# Shaping a nanobody against Helicobacter Cas2

A methionine on a β-strand, side by side with a second one, marks this site on the CRISPR-associated endoribonuclease Cas2 from Helicobacter. Nearby runs a helix bearing an isoleucine among lysines and an arginine. The binder is a 112-residue nanobody, numbered sequentially along its chain. Every structure and binding outcome here is predicted, and none is measured.

Target sequence: MEEKFMRVLVMFDMPTSTKEDRKASAKFRKDLIKEGFMMLQFSVYMRICKGVASANNHIDRLYLYLPRKGHIRALILTEKQFDNMRLLLGQKSECERANAPRQLTLF

Starting nanobody, the first lead: EVQLVESGGGLVQAGGSLRLSCVASGITSGLGLVAWYRQPPGNERDWVATIEGDDTDYADSVKGRFTVSRDNAKNTLYLQMNSLEPEDTATYYCWDDDNVIWGQGTLVTVSS

Structure prediction before any mutation:
């Protein structure tokens, strides 16, 4: 069953050995922010999308920002799959707590 | 501990203006790359504006109407919203990339 909202995770591994490499990495991270992604943890970004079509569209738009080097992967998850992610070490980030639109924030 | 608190939201008529504030506490090194996002009721959260140092950038839908700024002495980020339209109705969030932290959001409702 299709959930009303989906999550897109973007994971990347980019070289940082040269000034040009570090600049490309910083630019890609800013491009992710402008595309509505938020850092879940280092090199892992996430956004909430309304439906699978929106999720695919945002992934397709990432082709506009791809750097020349590295590995970049995107994964679409349901909210249930994301909520079932196990945090084996550390503390949940605020982006995990700032959640799906159906969760009303009355405060 | 780092916290972000948004304020300044409310009900405003179309064409009006509103200034949102985002106050950061528990920061020892100041704000780095910070952003405003907004989430219309029942819709996706989307990017509004970024500020890093003096470098600002805006979503096309708000260019010319919204201005982001910061007061480093107060660890406060501002979003000045002018010429508001009903489509600007949303909960607005500030976000600090360096600390990976959100505020709780402030609701802006623009009536026609």
């Amino acid at each position: 069953m299709e959930e009303k909202f989906m999550r897109v995770l973007v994971m990347f591994d980019m070289p940082t050995s040269t000034k040009e490499d570090r600049k490309a990495s910083a630019k890609f991270r800013k491009d992710l922010i402008k595309e509505g992604f938020m850092m879940l943890q280092f090199s892992v970004y996430m956004r909430i999308c309304k439906g699978v079509a929106s999720a695919n569209n945002h992934i397709d738009r990432l082709y506009l920002y791809l750097p020349r080097k590295g590995h970049i992967r995107a994964l679409i998850l349901t909210e249930k799959q994301f909520d079932n992610m196990r945090l084996l070490l550390g503390q949940k980030s605020e982006c995990e707590r700032a959640n799906a639109p159906r969760q009303l924030t009355l405060f | 501990e780092v916290q972000l608190v948004e304020s300044g939201g409310g009900l405003v008529q179309a064409g009006g203006s509103l200034r949102l504030s985002c106050v950061a506490s528990g920061i020892t090194s100041g704000l780095g790359l910070v952003a405003w996002y907004r989430q219309p009721p029942g819709n996706e959260r989307d990017w509004v504006a970024t500020i890093e140092g003096d470098d600002t950038d805006y979503a096309d839908s708000v260019k010319g109407r919204f201005t982001v700024s910061r007061d480093n002495a107060k660890n406060t980020l501002y979003l000045q919203m002018n010429s508001l339209e009903p489509e600007d109705t949303a909960t607005y969030y500030c976000w600090d990339d360096d600390n990976v932290i959100w505020g709780q959001g402030t609701l802006v409702t623009v009536s026609s």

The methionines are the target's M38 and M39, and the helix carries its R29, K30, I33 and K34. All mutations are in the binder.

## I101→K

I101, in CDR3, only grazes the target's E94. With I101→K in place, predicted binding is weaker than for the current lead. No reliable pose emerges to explain this, though a positive charge may be unwelcome near the target's R97.

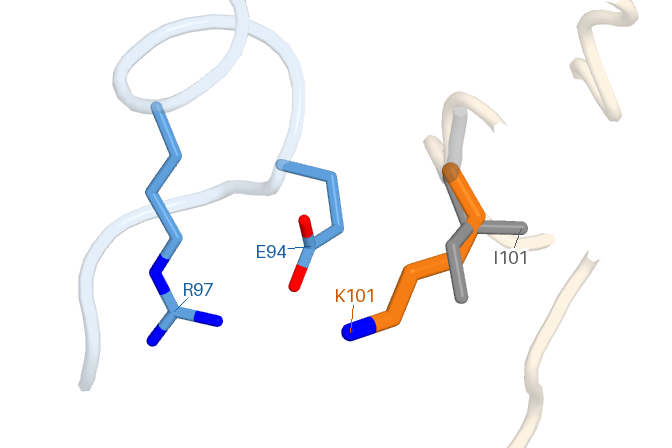
I101→K overlaid on the earlier pose near target E94 and R97, with the old side chain gray, the new one orange and target residues blue. In every panel, a dashed line is a polar contact in that particular model; the text follows the consensus of the predictions, so the two can differ.

## W95→Y, D97→I and V100→R

In CDR3, W95 rests on the target's M38 and M39, D97 on I33, and V100 on M39. Relative to the current lead, predicted binding deteriorates sharply. The complex cannot be placed confidently. Shrinking the tryptophan and adding charge beside M39 could both hurt, but their effects cannot be separated.

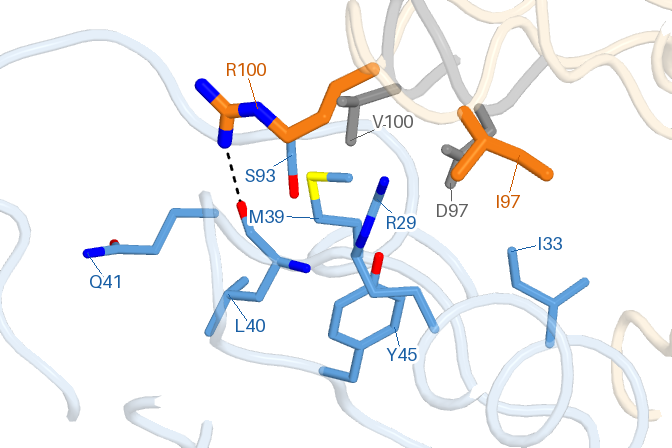
V100→R and D97→I with target R29, I33, M39, L40, Q41, Y45 and S93.

## D97→E

Here D97, which lies against the target's I33, changes alone. According to the prediction, this variant binds better than the current lead. E97 forms a salt bridge with the target's R29, probably because its extra methylene brings the carboxylate within reach. Some contacts go, including binder D55's salt bridge to target K30. The variant becomes the lead.

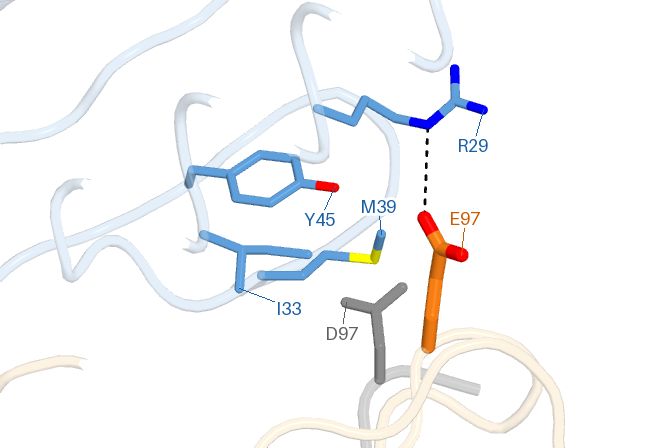
D97→E with target R29, I33, M39 and Y45.

## L33→E, A35→L and E97→D

In CDR1, L33 leans on the target's K30 and A35 skims I33, while CDR3's E97 pairs with R29. Relative to the current lead, this variant is expected to bind far worse. Its pose is uncertain. Returning to aspartate presumably forfeits the salt bridge, but the starting design docks with aspartate there, so the CDR1 mutations probably contribute.

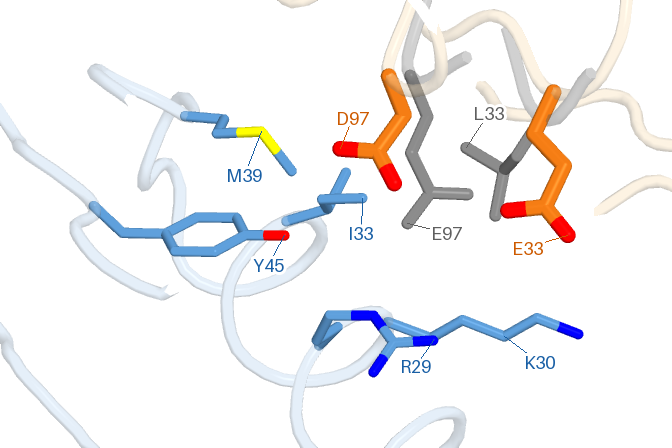
E97→D and L33→E overlaid on the earlier pose, with target R29, K30, I33, M39 and Y45.

## V34→A

The binder's V34, in CDR1, makes no lasting contact with the target. The V34→A change increases predicted affinity. A34 makes none either, but framework W102 gains a hydrogen bond to the backbone of target M39. The effect seems indirect, perhaps a small adjustment in how the nanobody packs. A34 joins E97 in the lead.

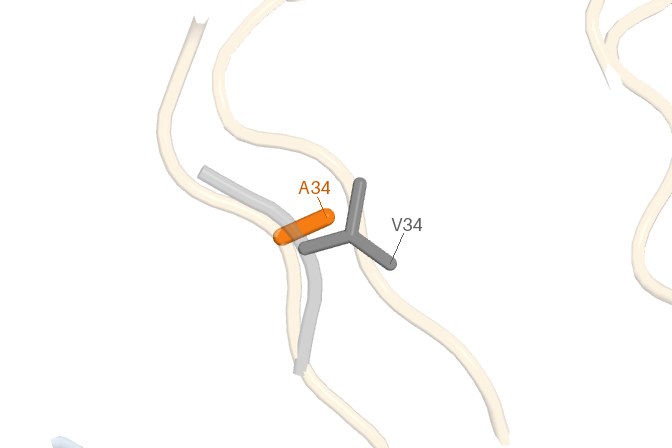
V34→A, with no target residue close enough to draw.

## A35→I, E97→W and V100→F

A35 brushes the target's I33. In the current lead's model, E97 lightly touches M39, and V100 grazes M39, L40, Q41 and S93. With these mutations in place, computed binding is much weaker. No dependable pose remains. All three add bulk and one removes an acid near R29, so crowding and lost charge are both plausible causes.

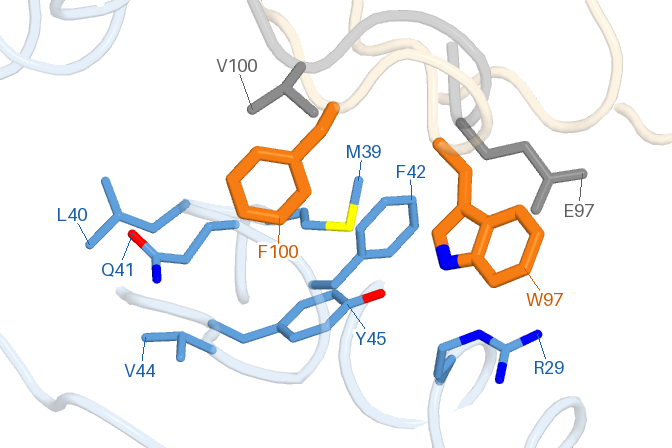
V100→F and E97→W overlaid on the earlier pose, with target R29, M39, L40, Q41, F42, V44 and Y45.

## L33→P

L33 lies across the target's K30 and I33. Against the current lead, modelled binding falls steeply, and the docking becomes uncertain. Proline lacks leucine's reach and constrains the backbone, so it may both remove packing and distort CDR1.

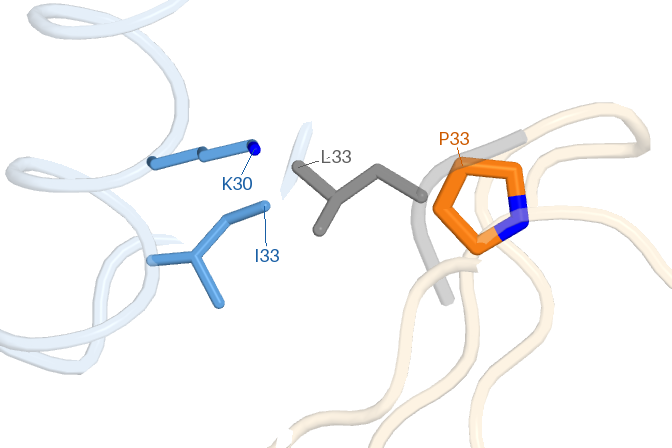
L33→P with target K30 and I33.

## V100→Y

V100 sits loosely against the target's M39, L40, Q41 and S93. The prediction has the V100→Y variant binding worse than the current lead. Y100 and binder E97 both settle on M39, but W102 loses its hydrogen bond to that residue's backbone. The ring may gain packing at its neighbour's expense.

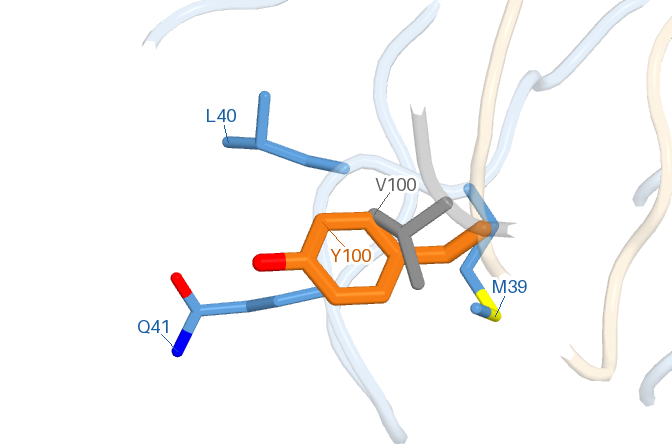
V100→Y with target M39, L40 and Q41.

## V100→L

The same lightly engaged valine now becomes leucine. Relative to the current lead, V100→L is predicted to bind worse. L100 also rests on the target's M39, and W102 again loses its hydrogen bond, along with its contact with target S93. Binder Y37 leaves target F37. Together with tyrosine, this suggests that extra hydrophobic bulk here disturbs more than it adds.

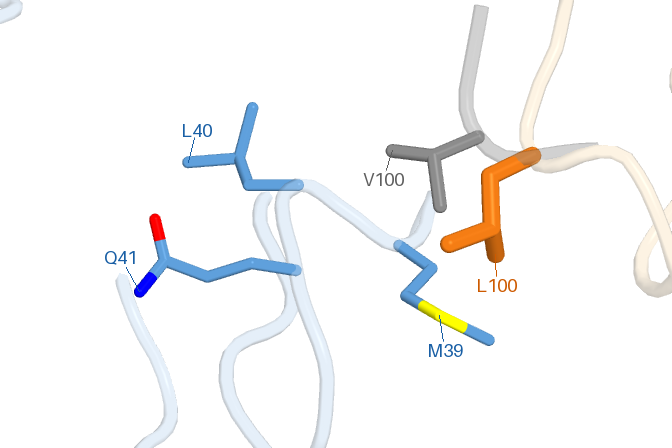
V100→L with target M39, L40 and Q41.

## I101→D

I101 now rests against the target's S93. The I101→D change leaves predicted affinity about the same. D101 only skims S93, so that packing seems dispensable. Since lysine fares worse, the sign of the charge may matter more than hydrophobicity. The lead keeps isoleucine.

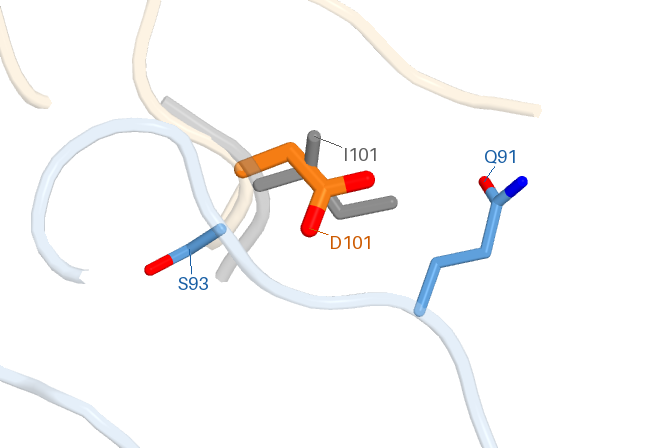
I101→D with target Q91 and S93.

## L33→H, T50→L and V100→H

L33 covers the target's K30 and I33, CDR2's T50 brushes I33 and K34, and V100 grazes the strand around M39. With all three replaced, binding is predicted to be far weaker than for the current lead. There is no trustworthy pose. Losing L33 is one suspect, though the other mutations may share the blame.

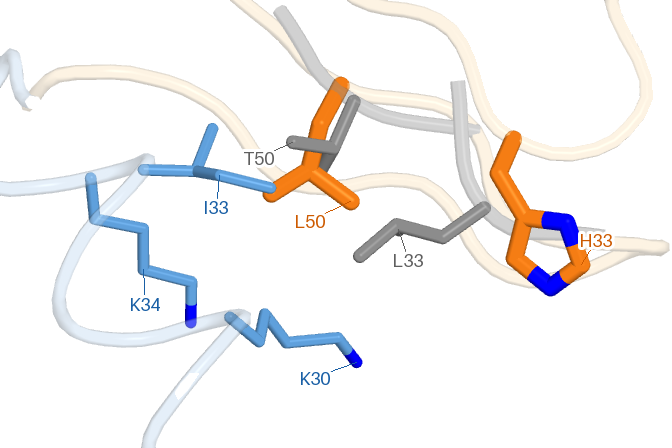
T50→L and L33→H with target K30, I33 and K34.

## T50→D

T50 makes only glancing contact with the target's I33 and K34. Compared with the current lead, predicted binding deteriorates greatly, leaving no convincing pose. An acid might seem suited to K34, but this position also faces I33, where burying a carboxylate is probably costly.

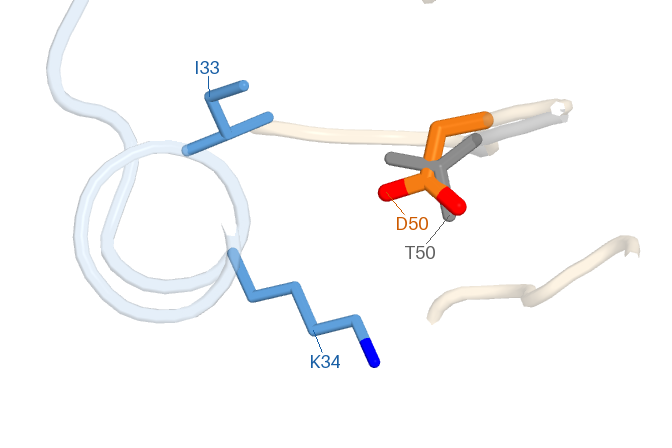
T50→D overlaid on the earlier pose, with target I33 and K34.

## E52→I

E52, in CDR2, forms a salt bridge with the target's K30. According to the prediction, the E52→I variant binds far worse than the current lead. It finds no settled placement, plausibly because isoleucine cannot pair with the lysine.

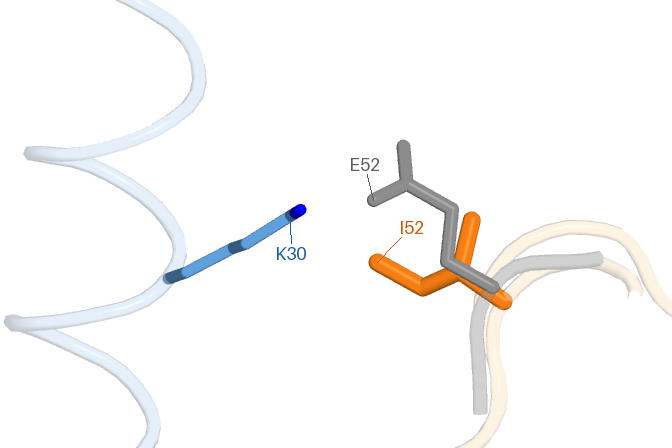
E52→I with target K30.

## E52→G

The same partner of target K30 now becomes glycine. Relative to the current lead, E52→G is expected to bind much worse, again without a reliable pose. Bulky and minimal replacements fare alike, which points to the missing carboxylate as the shared cause.

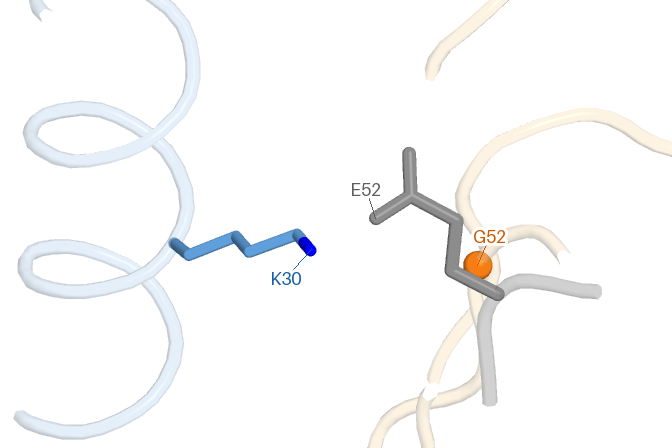
E52→G with target K30.

## L33→A, V100→A and I101→V

L33 contacts the target's K30 and I33, V100 skims the M39 region, and I101 meets S93. Together, these changes greatly decrease predicted affinity. The complex cannot be placed securely. Each side chain shrinks, so lost packing is a reasonable guess, though no single position can be held responsible.

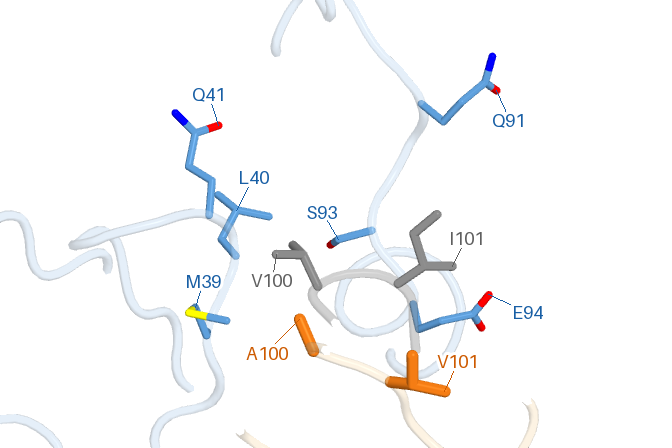
V100→A and I101→V with target M39, L40, Q41, Q91, S93 and E94.

## T50→I, D57→E and V100→N

T50 brushes the target's I33 and K34, while CDR2's D57 lies against K34 and pairs with its charge. V100 grazes M39, L40, Q41 and S93. With these mutations in place, predicted binding is stronger than for the current lead.

I50 packs against the target's K30 and I33, and the longer E57 forms salt bridges with both K30 and K34. N100 rests on M39 and hydrogen-bonds to the backbone of M39 and L40, something a hydrocarbon side chain cannot do. The pose shifts: binder R45 gains a salt bridge to target E94, while L33 leaves target I33 and binder Y37 loses its hydrogen bond to F37. Each new side chain appears to suit its surroundings, but the credit belongs to the set. All three are carried forward.

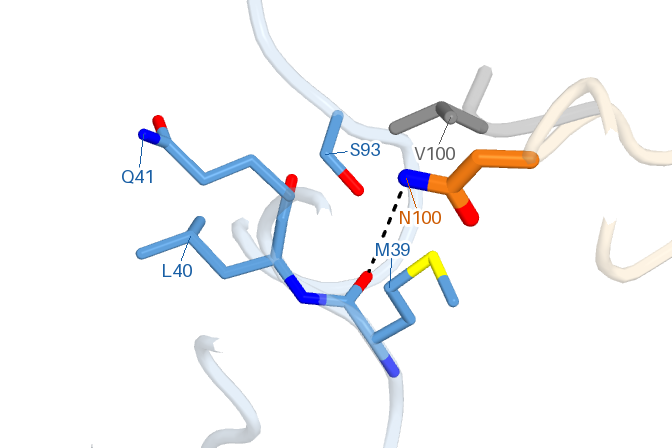
V100→N with target M39, L40, Q41 and S93.

## D98→Y

D98, in CDR3, just reaches the target's F42. Relative to the current lead, predicted binding is essentially unchanged. Y98 makes no lasting contact, and binder R45 loses its packing against target E94. The ring apparently finds no partner in F42, and the lead keeps aspartate.

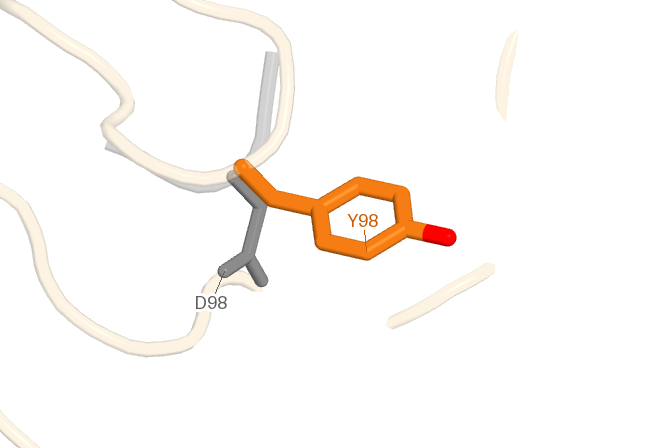
D98→Y, with no target residue close enough to draw.

## What this target wants

The best design carries V34→A, T50→I, D57→E, D97→E and V100→N. It is predicted to bind far better than the start, with a confidently modelled interface.

Final sequence: EVQLVESGGGLVQAGGSLRLSCVASGITSGLGLAAWYRQPPGNERDWVAIIEGDDTEYADSVKGRFTVSRDNAKNTLYLQMNSLEPEDTATYYCWDEDNNIWGQGTLVTVSS

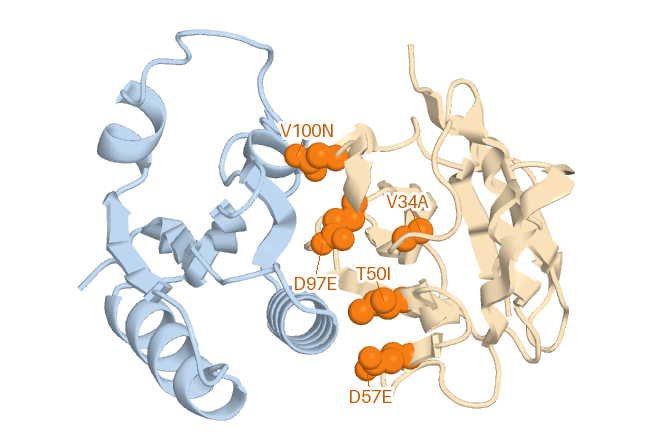
The final complex, with the target pale blue, the binder pale orange and side chains that differ from the start as orange spheres.

The predictions favor glutamates facing the target's basic helix: binder E97 for R29, E52 for K30, and E57 for K30 and K34. Single mutations support E97 and E52, whereas E57 is tested only in combination.

The hydrophobic centre appears to want nonpolar cover. Binder W47, I50 and W95 meet target I33, and L33 rests on K30. Binder Y37, R45 and W102 surround M38, with R45 also pairing with E94. Beside M39, the best model uses a small polar side chain, N100, to bond to the target's backbone. Away from the interface, alanine is preferred to valine at binder position 34.

The predictions disfavor removing the acid at binder position 52, or placing aspartate at 50, tyrosine or leucine at 100, or lysine at 101. Every variant replacing L33 fares badly, although only proline is tested alone. Tyrosine at 98 and aspartate at 101 are tolerated but bring no predicted gain.